Our target is a DUF2850 domain-containing protein from Vibrio, possibly a single domain of it.

Here is the target sequence: MAFTVITIGMLALIEFRKTQAQKALMGVWEETEVAAYAANTIHITDEGIYWNEDLISTHFAFDGETLEFNLGSSEQRYHLDRLRGTLVHLNGSYKAKYLKQSSKTYAFGSRARGR

And here is the starting design, a 94-residue minibinder: DDYSEDEKEYLEFDKNFEKMEKEFYKMAEKFDAEFETAIESGDNAKAKKLLSEFYKAFVRLAKKYFGDDEDSEKYQDLKAVIKEAVEEVKAALQ

Structure prediction before any mutation:
Amino acid sequence: MAFTVITIGMLALIEFRKTQAQKALMGVWEETEVAAYAANTIHITDEGIYWNEDLISTHFAFDGETLEFNLGSSEQRYHLDRLRGTLVHLNGSYKAKYLKQSSKTYAFGSRARGR
Amino acid sequence: DDYSEDEKEYLEFDKNFEKMEKEFYKMAEKFDAEFETAIESGDNAKAKKLLSEFYKAFVRLAKKYFGDDEDSEKYQDLKAVIKEAVEEVKAALQ
């Protein structure tokens, strides 16, 4: 492989962007544009994906933009929109949108709200 | 509902990354001709020296866009990835 300083730097930038996207993906995502008491919650962790506190998958793929995992025989696909800070369900019955809860807001809401 | 704070963070990251990427190309062009010449002539000592200078320039650029303070997590993450990439190539120039 021919190495130029541009190639070296672009590989570093690609790795950085993937690392930051992975960090942005991890956390608690709450459905928006629905009533708060009816909003679904996705919690994405290193050990798996939780839907409303239930573990639904222990493996997933993420390329920095699209999250993919299987739920039984059904492939689930979500897009991380880094410009808007949203996670969008691509192949559901509707394009559900989720907003990430900040770690301070999530911790406060959990303690203050009693859930 | 503090989701607008998370939206602002994502927007700022993408804007800063795109600006930094454009400046990276301009910065890297300054090194390419000399680095290519050093590699083609087998002058590994010069190639390593150029990589060290490139590293310093690249880290300065990373600090410009992500170094709001010395402890910025994004800046430290980027600096580490730059160091890994540069040191891996320097090690291969034995």

All the structures and effects that follow are computed predictions about the binding interface, and none has been measured.

We begin with F31->M in the binder's first helix, where the phenylalanine rests against the target's V5. Introduce this replacement and what you get is a predicted improvement in binding. Methionine only grazes V5, so its own contact doesn't explain the gain. The binder may settle differently, since its M20, F54 and K74 now reach the target's L13, I8 and F16, respectively. We carry M31 forward.

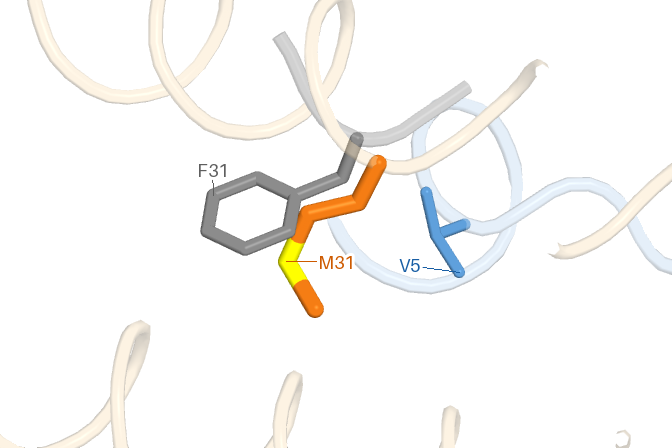
F31->M beside the target's V5, with the old side chain in gray, the new one in orange and target residues in blue. Throughout, dashed lines are the polar contacts of just the one model drawn; only those that persist from model to model count as bonds in the text.

Now take F24->V with V81->A. The phenylalanine covers the target's I6, G9, M10 and L13, while the valine, in the binder's third helix, meets the target's A12 and E15. Owing to this pair, the modelled complex strengthens. V24 gives up I6 and A81 keeps its partners, while the binder's E21, A28 and E29 gain contacts along the target helix. Smaller side chains may let the helices nestle closer, though we can't divide the credit. Both replacements stay.

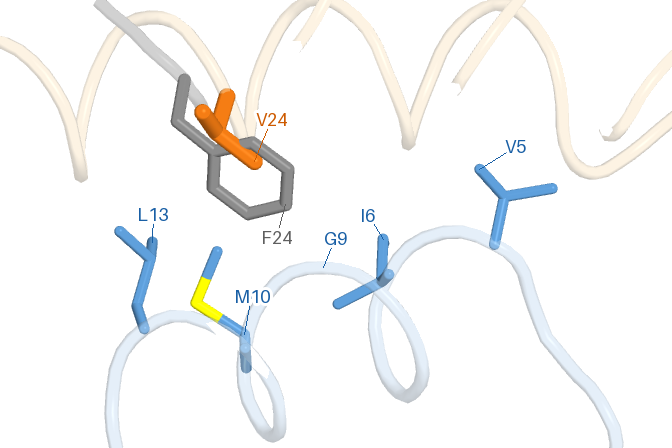
F24->V with the target's V5, I6, G9, M10 and L13.

Consider L78->A, at a leucine that leans on the target's F16. The predicted interface after this replacement is plausibly less stable. Alanine still touches F16, but a lone methyl group probably covers the ring less well. We keep leucine.

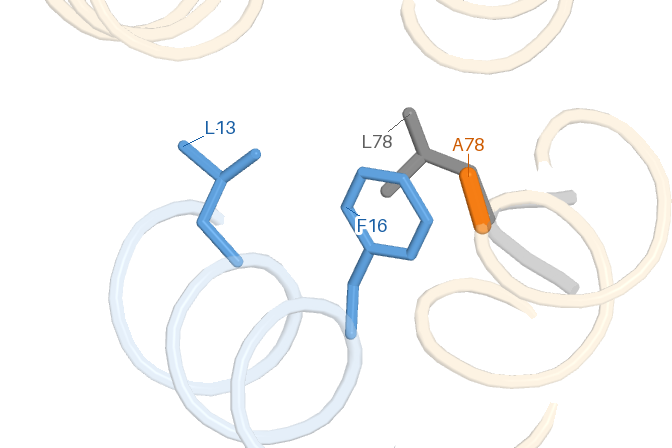
L78->A with the target's L13 and F16.

Next come E7->Q and F66->Y, whose original residues touch the target's L83 and F16, respectively. This variant, scored against the target, shows a predicted loss in affinity. Q7 has no lasting contact, while Y66 stays on F16, where its hydroxyl may suit the greasy surroundings poorly. This variant alone can't assign the blame, and neither replacement is kept.

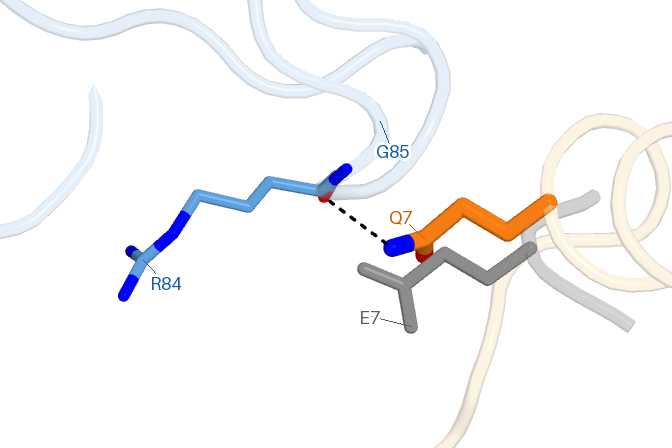
E7->Q near the target's R84 and G85, with the old binder laid onto the new pose.

With Y10->T, we replace a tyrosine that hydrogen-bonds to the target's R17 and lies against its loop residues R82 and L83. The variant's predicted binding underperforms the best design so far. Threonine still meets the loop but loses the hydrogen bond, and it probably buries less surface than the ring. Tyrosine stays.

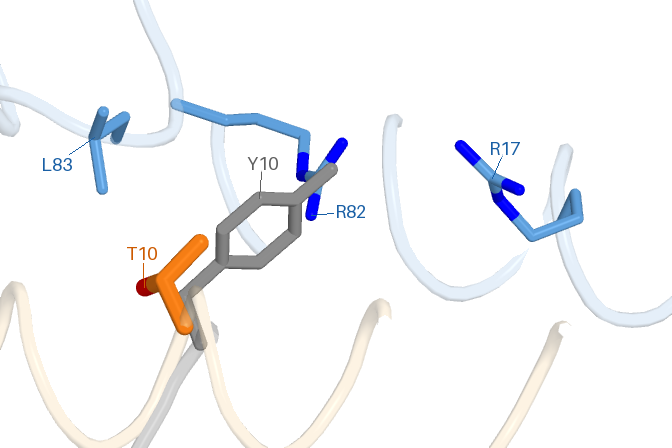
Y10->T with the target's R17, R82 and L83.

Let's pair F13->Y with M31->Y. F13 sits against the target's F16 and Q20, and M31 just brushes its V5. In this variant, the bond with the target is computed to be as strong as in the best design so far. Y13 keeps the same partners and Y31 rests on V5, so both sites seem to have room for tyrosine. The binder's Y10 loses its hydrogen bond to the target's R17 with no net cost. We adopt neither replacement.

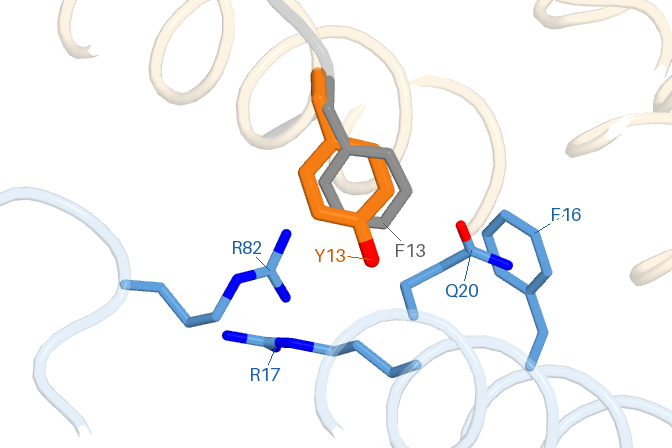
F13->Y with the target's F16, R17, Q20 and R82.

Then we have F13->W, again by the target's F16 and Q20, with A81->L, by its A12 and E15. Introduce these and what you get is no shift in predicted binding. Tryptophan extends to R17, and leucine trades A12 for F16, but the binder's Y10 and D14 lose their polar links to the target's R17. Gains and losses may cancel, and we keep neither.

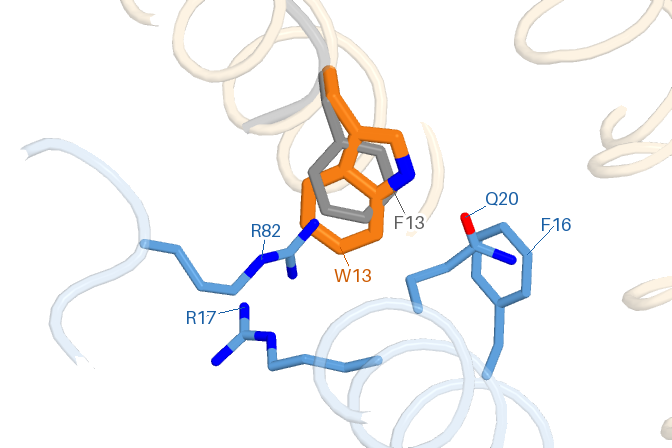
F13->W with the target's F16, R17, Q20 and R82.

E36->Q changes a glutamate that only skims the target's T4. With this replacement, the modelled complex holds as before. Glutamine finds no steady partner, suggesting that the charge at this edge matters little. We leave E36 in place.

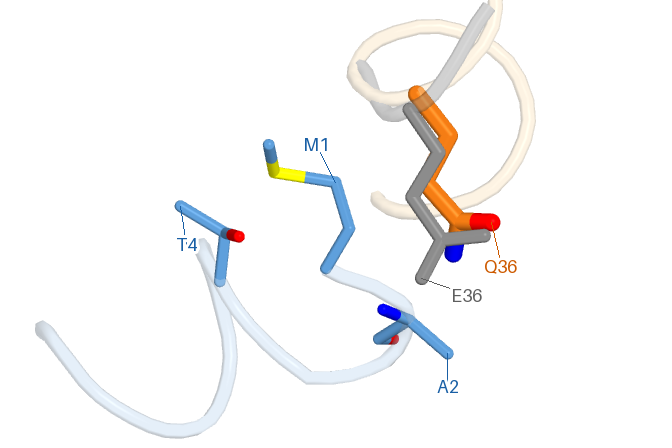
E36->Q with the target's M1, A2 and T4.

Here is E7->Q by itself, at the glutamate against the target's L83. The predicted interface afterward is plausibly as stable as before. This time glutamine hydrogen-bonds to the backbone of L83, and the charge seems dispensable. That points to F66->Y, alone or in combination, as the source of the earlier loss. With nothing gained, we retain E7.

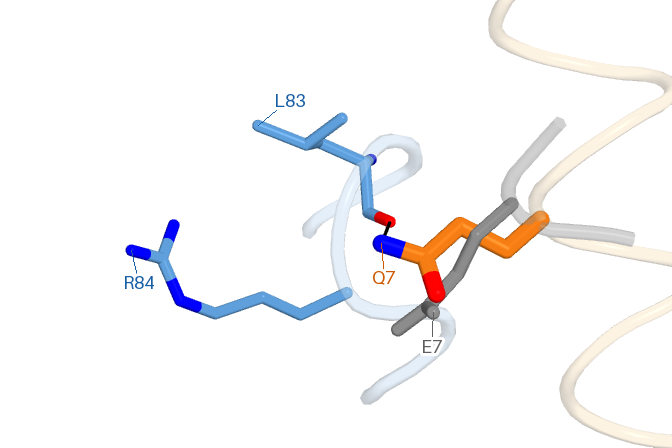
E7->Q with the target's L83 and R84.

Now look at F13->V with F17->Y. F13 meets the target's F16 and Q20, and F17 spans its L13, F16 and R17. Scored against the target, this variant loses predicted affinity. Y17 keeps its partners and adds a hydrogen bond to the L13 backbone, but V13 falls out of contact, and the binder's F66 leaves the target's F16. Lost cover around F16 is a likely cause, though neither replacement is isolated. Both are dropped.

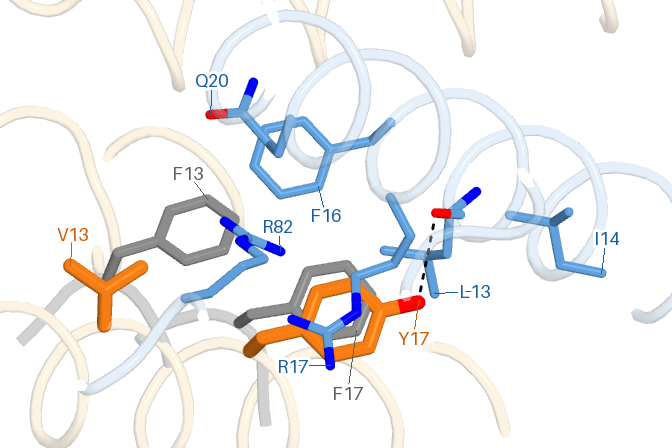
F17->Y and F13->V with the target's L13, F16, R17 and Q20.

We turn to E21->F and F54->Y. The glutamate lies on the target's M10 and L13, and the phenylalanine, in the binder's second helix, on the target's V5, I8 and G9. This variant's predicted binding parallels the best design so far. Both new rings keep those partners, and Y54 adds hydrogen bonds to the backbone of V5 and G9. These may only repay the cost of taking a hydroxyl out of water. Neither goes forward.

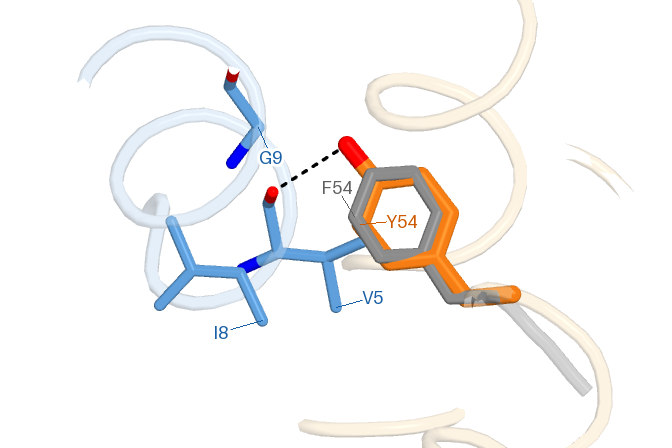
F54->Y with the target's V5, I8 and G9.

What about L78->Y with A81->F? The leucine touches the target's F16, and the alanine its A12 and E15. Here the computed bond with the target is weaker than in the best design so far. Y78 stays on F16, and F81 spreads to F16 and T19. However, the binder's F17 loses the target's F16, and its D77 loses a hydrogen bond to the target's Q20. The added rings probably crowd this patch, and we discard both.

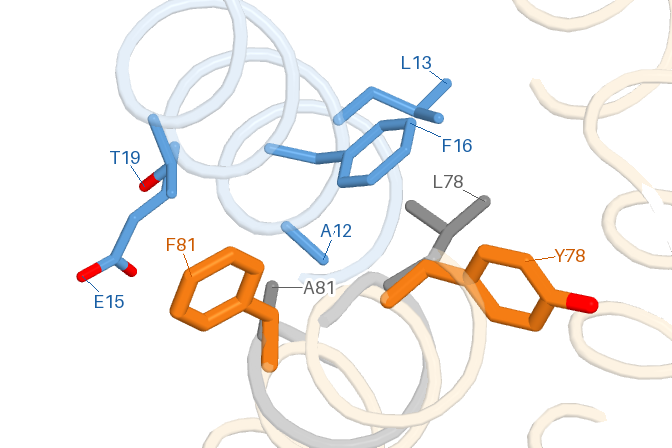
A81->F and L78->Y with the target's A12, L13, E15, F16 and T19.

Take V24->Y together with Y25->A. The valine meets the target's G9, M10 and L13, and the tyrosine covers its I6 and M10. Introduce the pair and what you get is a decline in predicted binding. Y24 hydrogen-bonds to the target's backbone but leaves L13, while A25 hardly reaches I6 and M10. Restored bulk at 24, lost cover at 25, or both could be responsible. We keep neither.

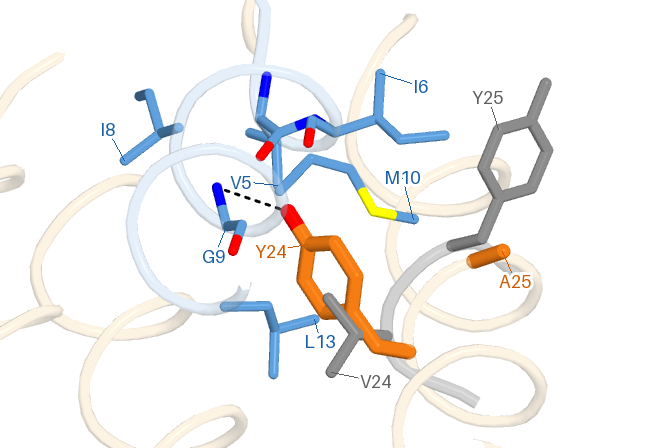
V24->Y and Y25->A with the target's V5, I6, G9, M10 and L13.

F54->Q and A81->G replace the ring on the target's V5, I8 and G9 and the methyl group by its A12 and E15. Owing to these, the modelled complex weakens. Q54 holds only V5, and G81 scarcely meets A12. Both remove nonpolar surface, and glycine can loosen a helix, so either may contribute. Both are set aside.

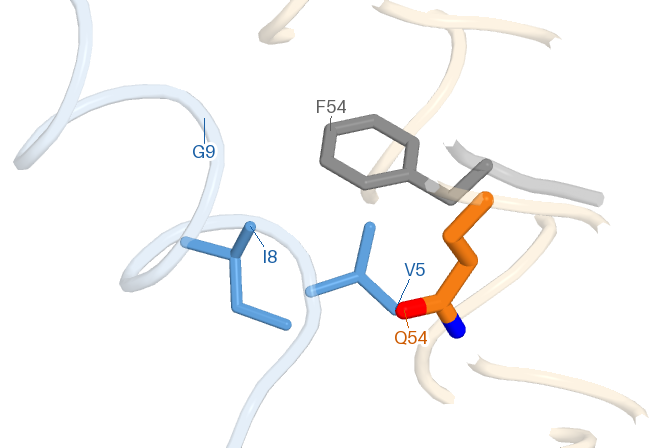
F54->Q with the target's V5, I8 and G9.

A85->Q lengthens a residue that just grazes the target's I8. The interface after this replacement is, by prediction, plausibly as stable as before. Glutamine reaches the target's L11 and A12, but a polar tip may gain little from nonpolar neighbors. Alanine remains.

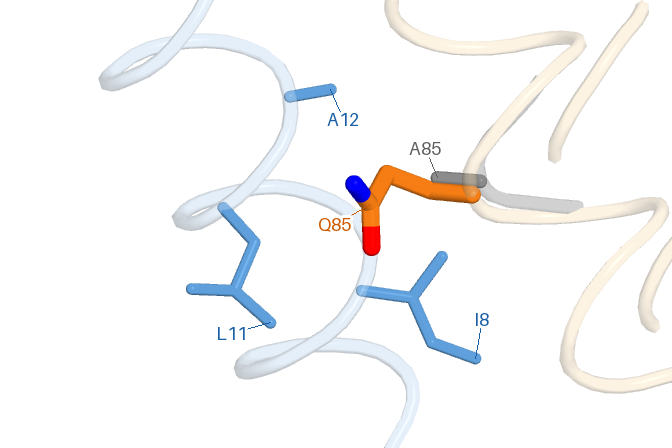
A85->Q with the target's I8, L11 and A12.

E84->R reverses the charge of a residue with no regular target partner. Scored against the target, the variant shows no change in predicted affinity. Arginine forms a salt bridge with the target's E15, but the binder's M20, E21 and V24 each lose some packing, which may offset it. We stay with glutamate.

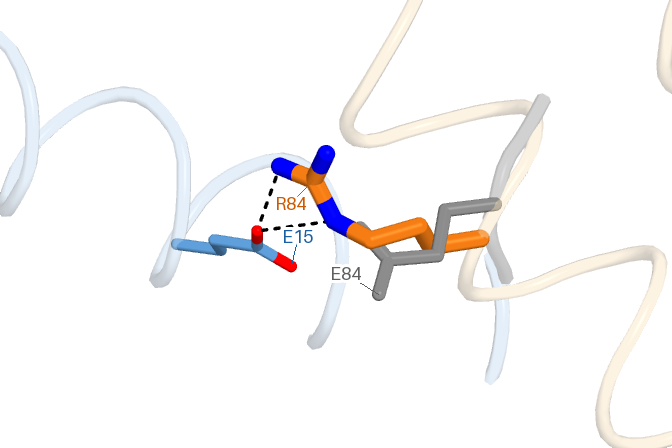
E84->R with the target's E15.

With F35->L, we replace a ring lying on the target's T4 and V5. The variant's predicted binding matches the best design so far. Leucine keeps both contacts, and the binder's M31 settles onto V5, so a nonpolar side chain seems sufficient without a ring. F35 is retained.

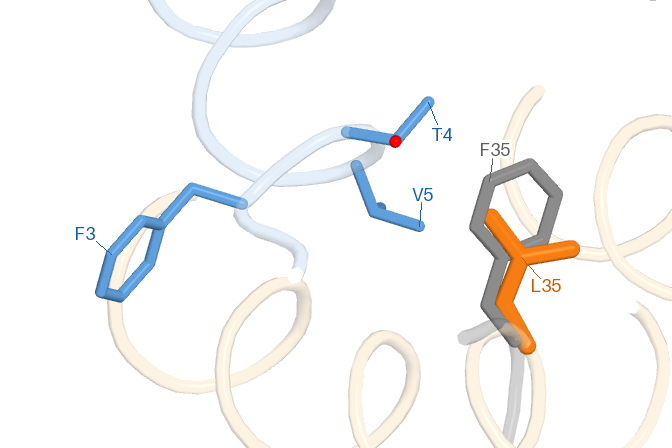
F35->L with the target's F3, T4 and V5.

Now consider E7->M, back at the glutamate beside the target's L83. In this variant, the predicted bond is weaker than in the best design so far. Methionine meets the target's W29, G85 and K100 instead, while the binder's Y10 and L11 both leave L83. A greasy side chain may draw this end of the helix away from its place on the loop. We keep E7.

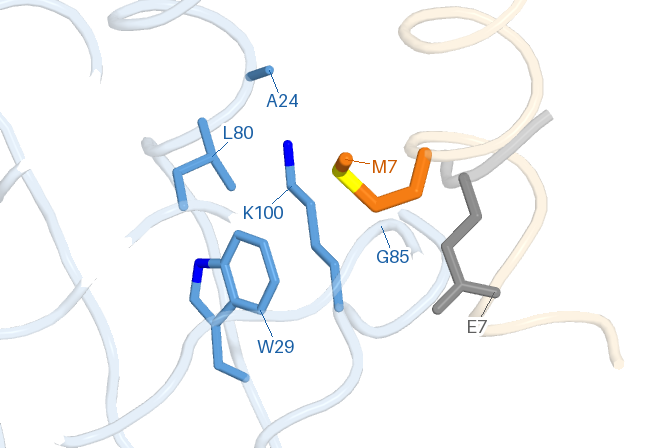
E7->M with the target's A24, W29, L80, G85 and K100, with the old binder laid onto the new pose.

The best design overall therefore carries F31->M, F24->V and V81->A. It is predicted to bind far better than the starting design, and its interface is modelled with confidence.

Here is its sequence: DDYSEDEKEYLEFDKNFEKMEKEVYKMAEKMDAEFETAIESGDNAKAKKLLSEFYKAFVRLAKKYFGDDEDSEKYQDLKAAIKEAVEEVKAALQ

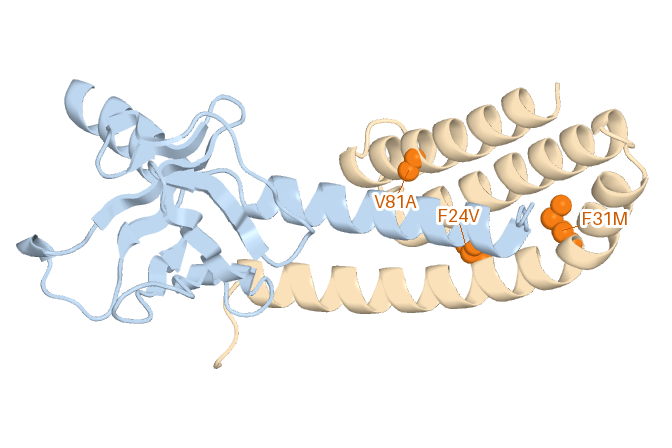
The final complex, with the target in pale blue, the binder in pale orange and side chains that differ from the start as orange spheres.

So what does this target want? The predictions favor a largely nonpolar cradle around its helix from V5 to F16. Near the target's V5 to M10, that means methionine at binder position 31, a ring at 54, phenylalanine or leucine at 35, and a compact V24 beside Y25. Around the target's F16, they favor an aromatic residue at 13, phenylalanines at 17 and 66, and leucine at 78. Nearby, alanine suits 81, although that evidence comes from paired replacements.

At the polar edge, the favored design keeps Y10 against the target's R17, R82 and L83, with glutamate or glutamine at 7. It also has salt bridges from the binder's D14 to the target's R17, and from its E73 and D77 to the target's K23, though those positions were never varied.

The predictions argue against shrinking the binder's Y10 or L78, placing methionine at 7, or putting rings at both 78 and 81. They also disfavor the pairs that remove the ring at 13, 25 or 54. Extra hydrogen bonds and salt bridges bring no predicted gain in these variants, so close nonpolar fit appears to be the thing to preserve.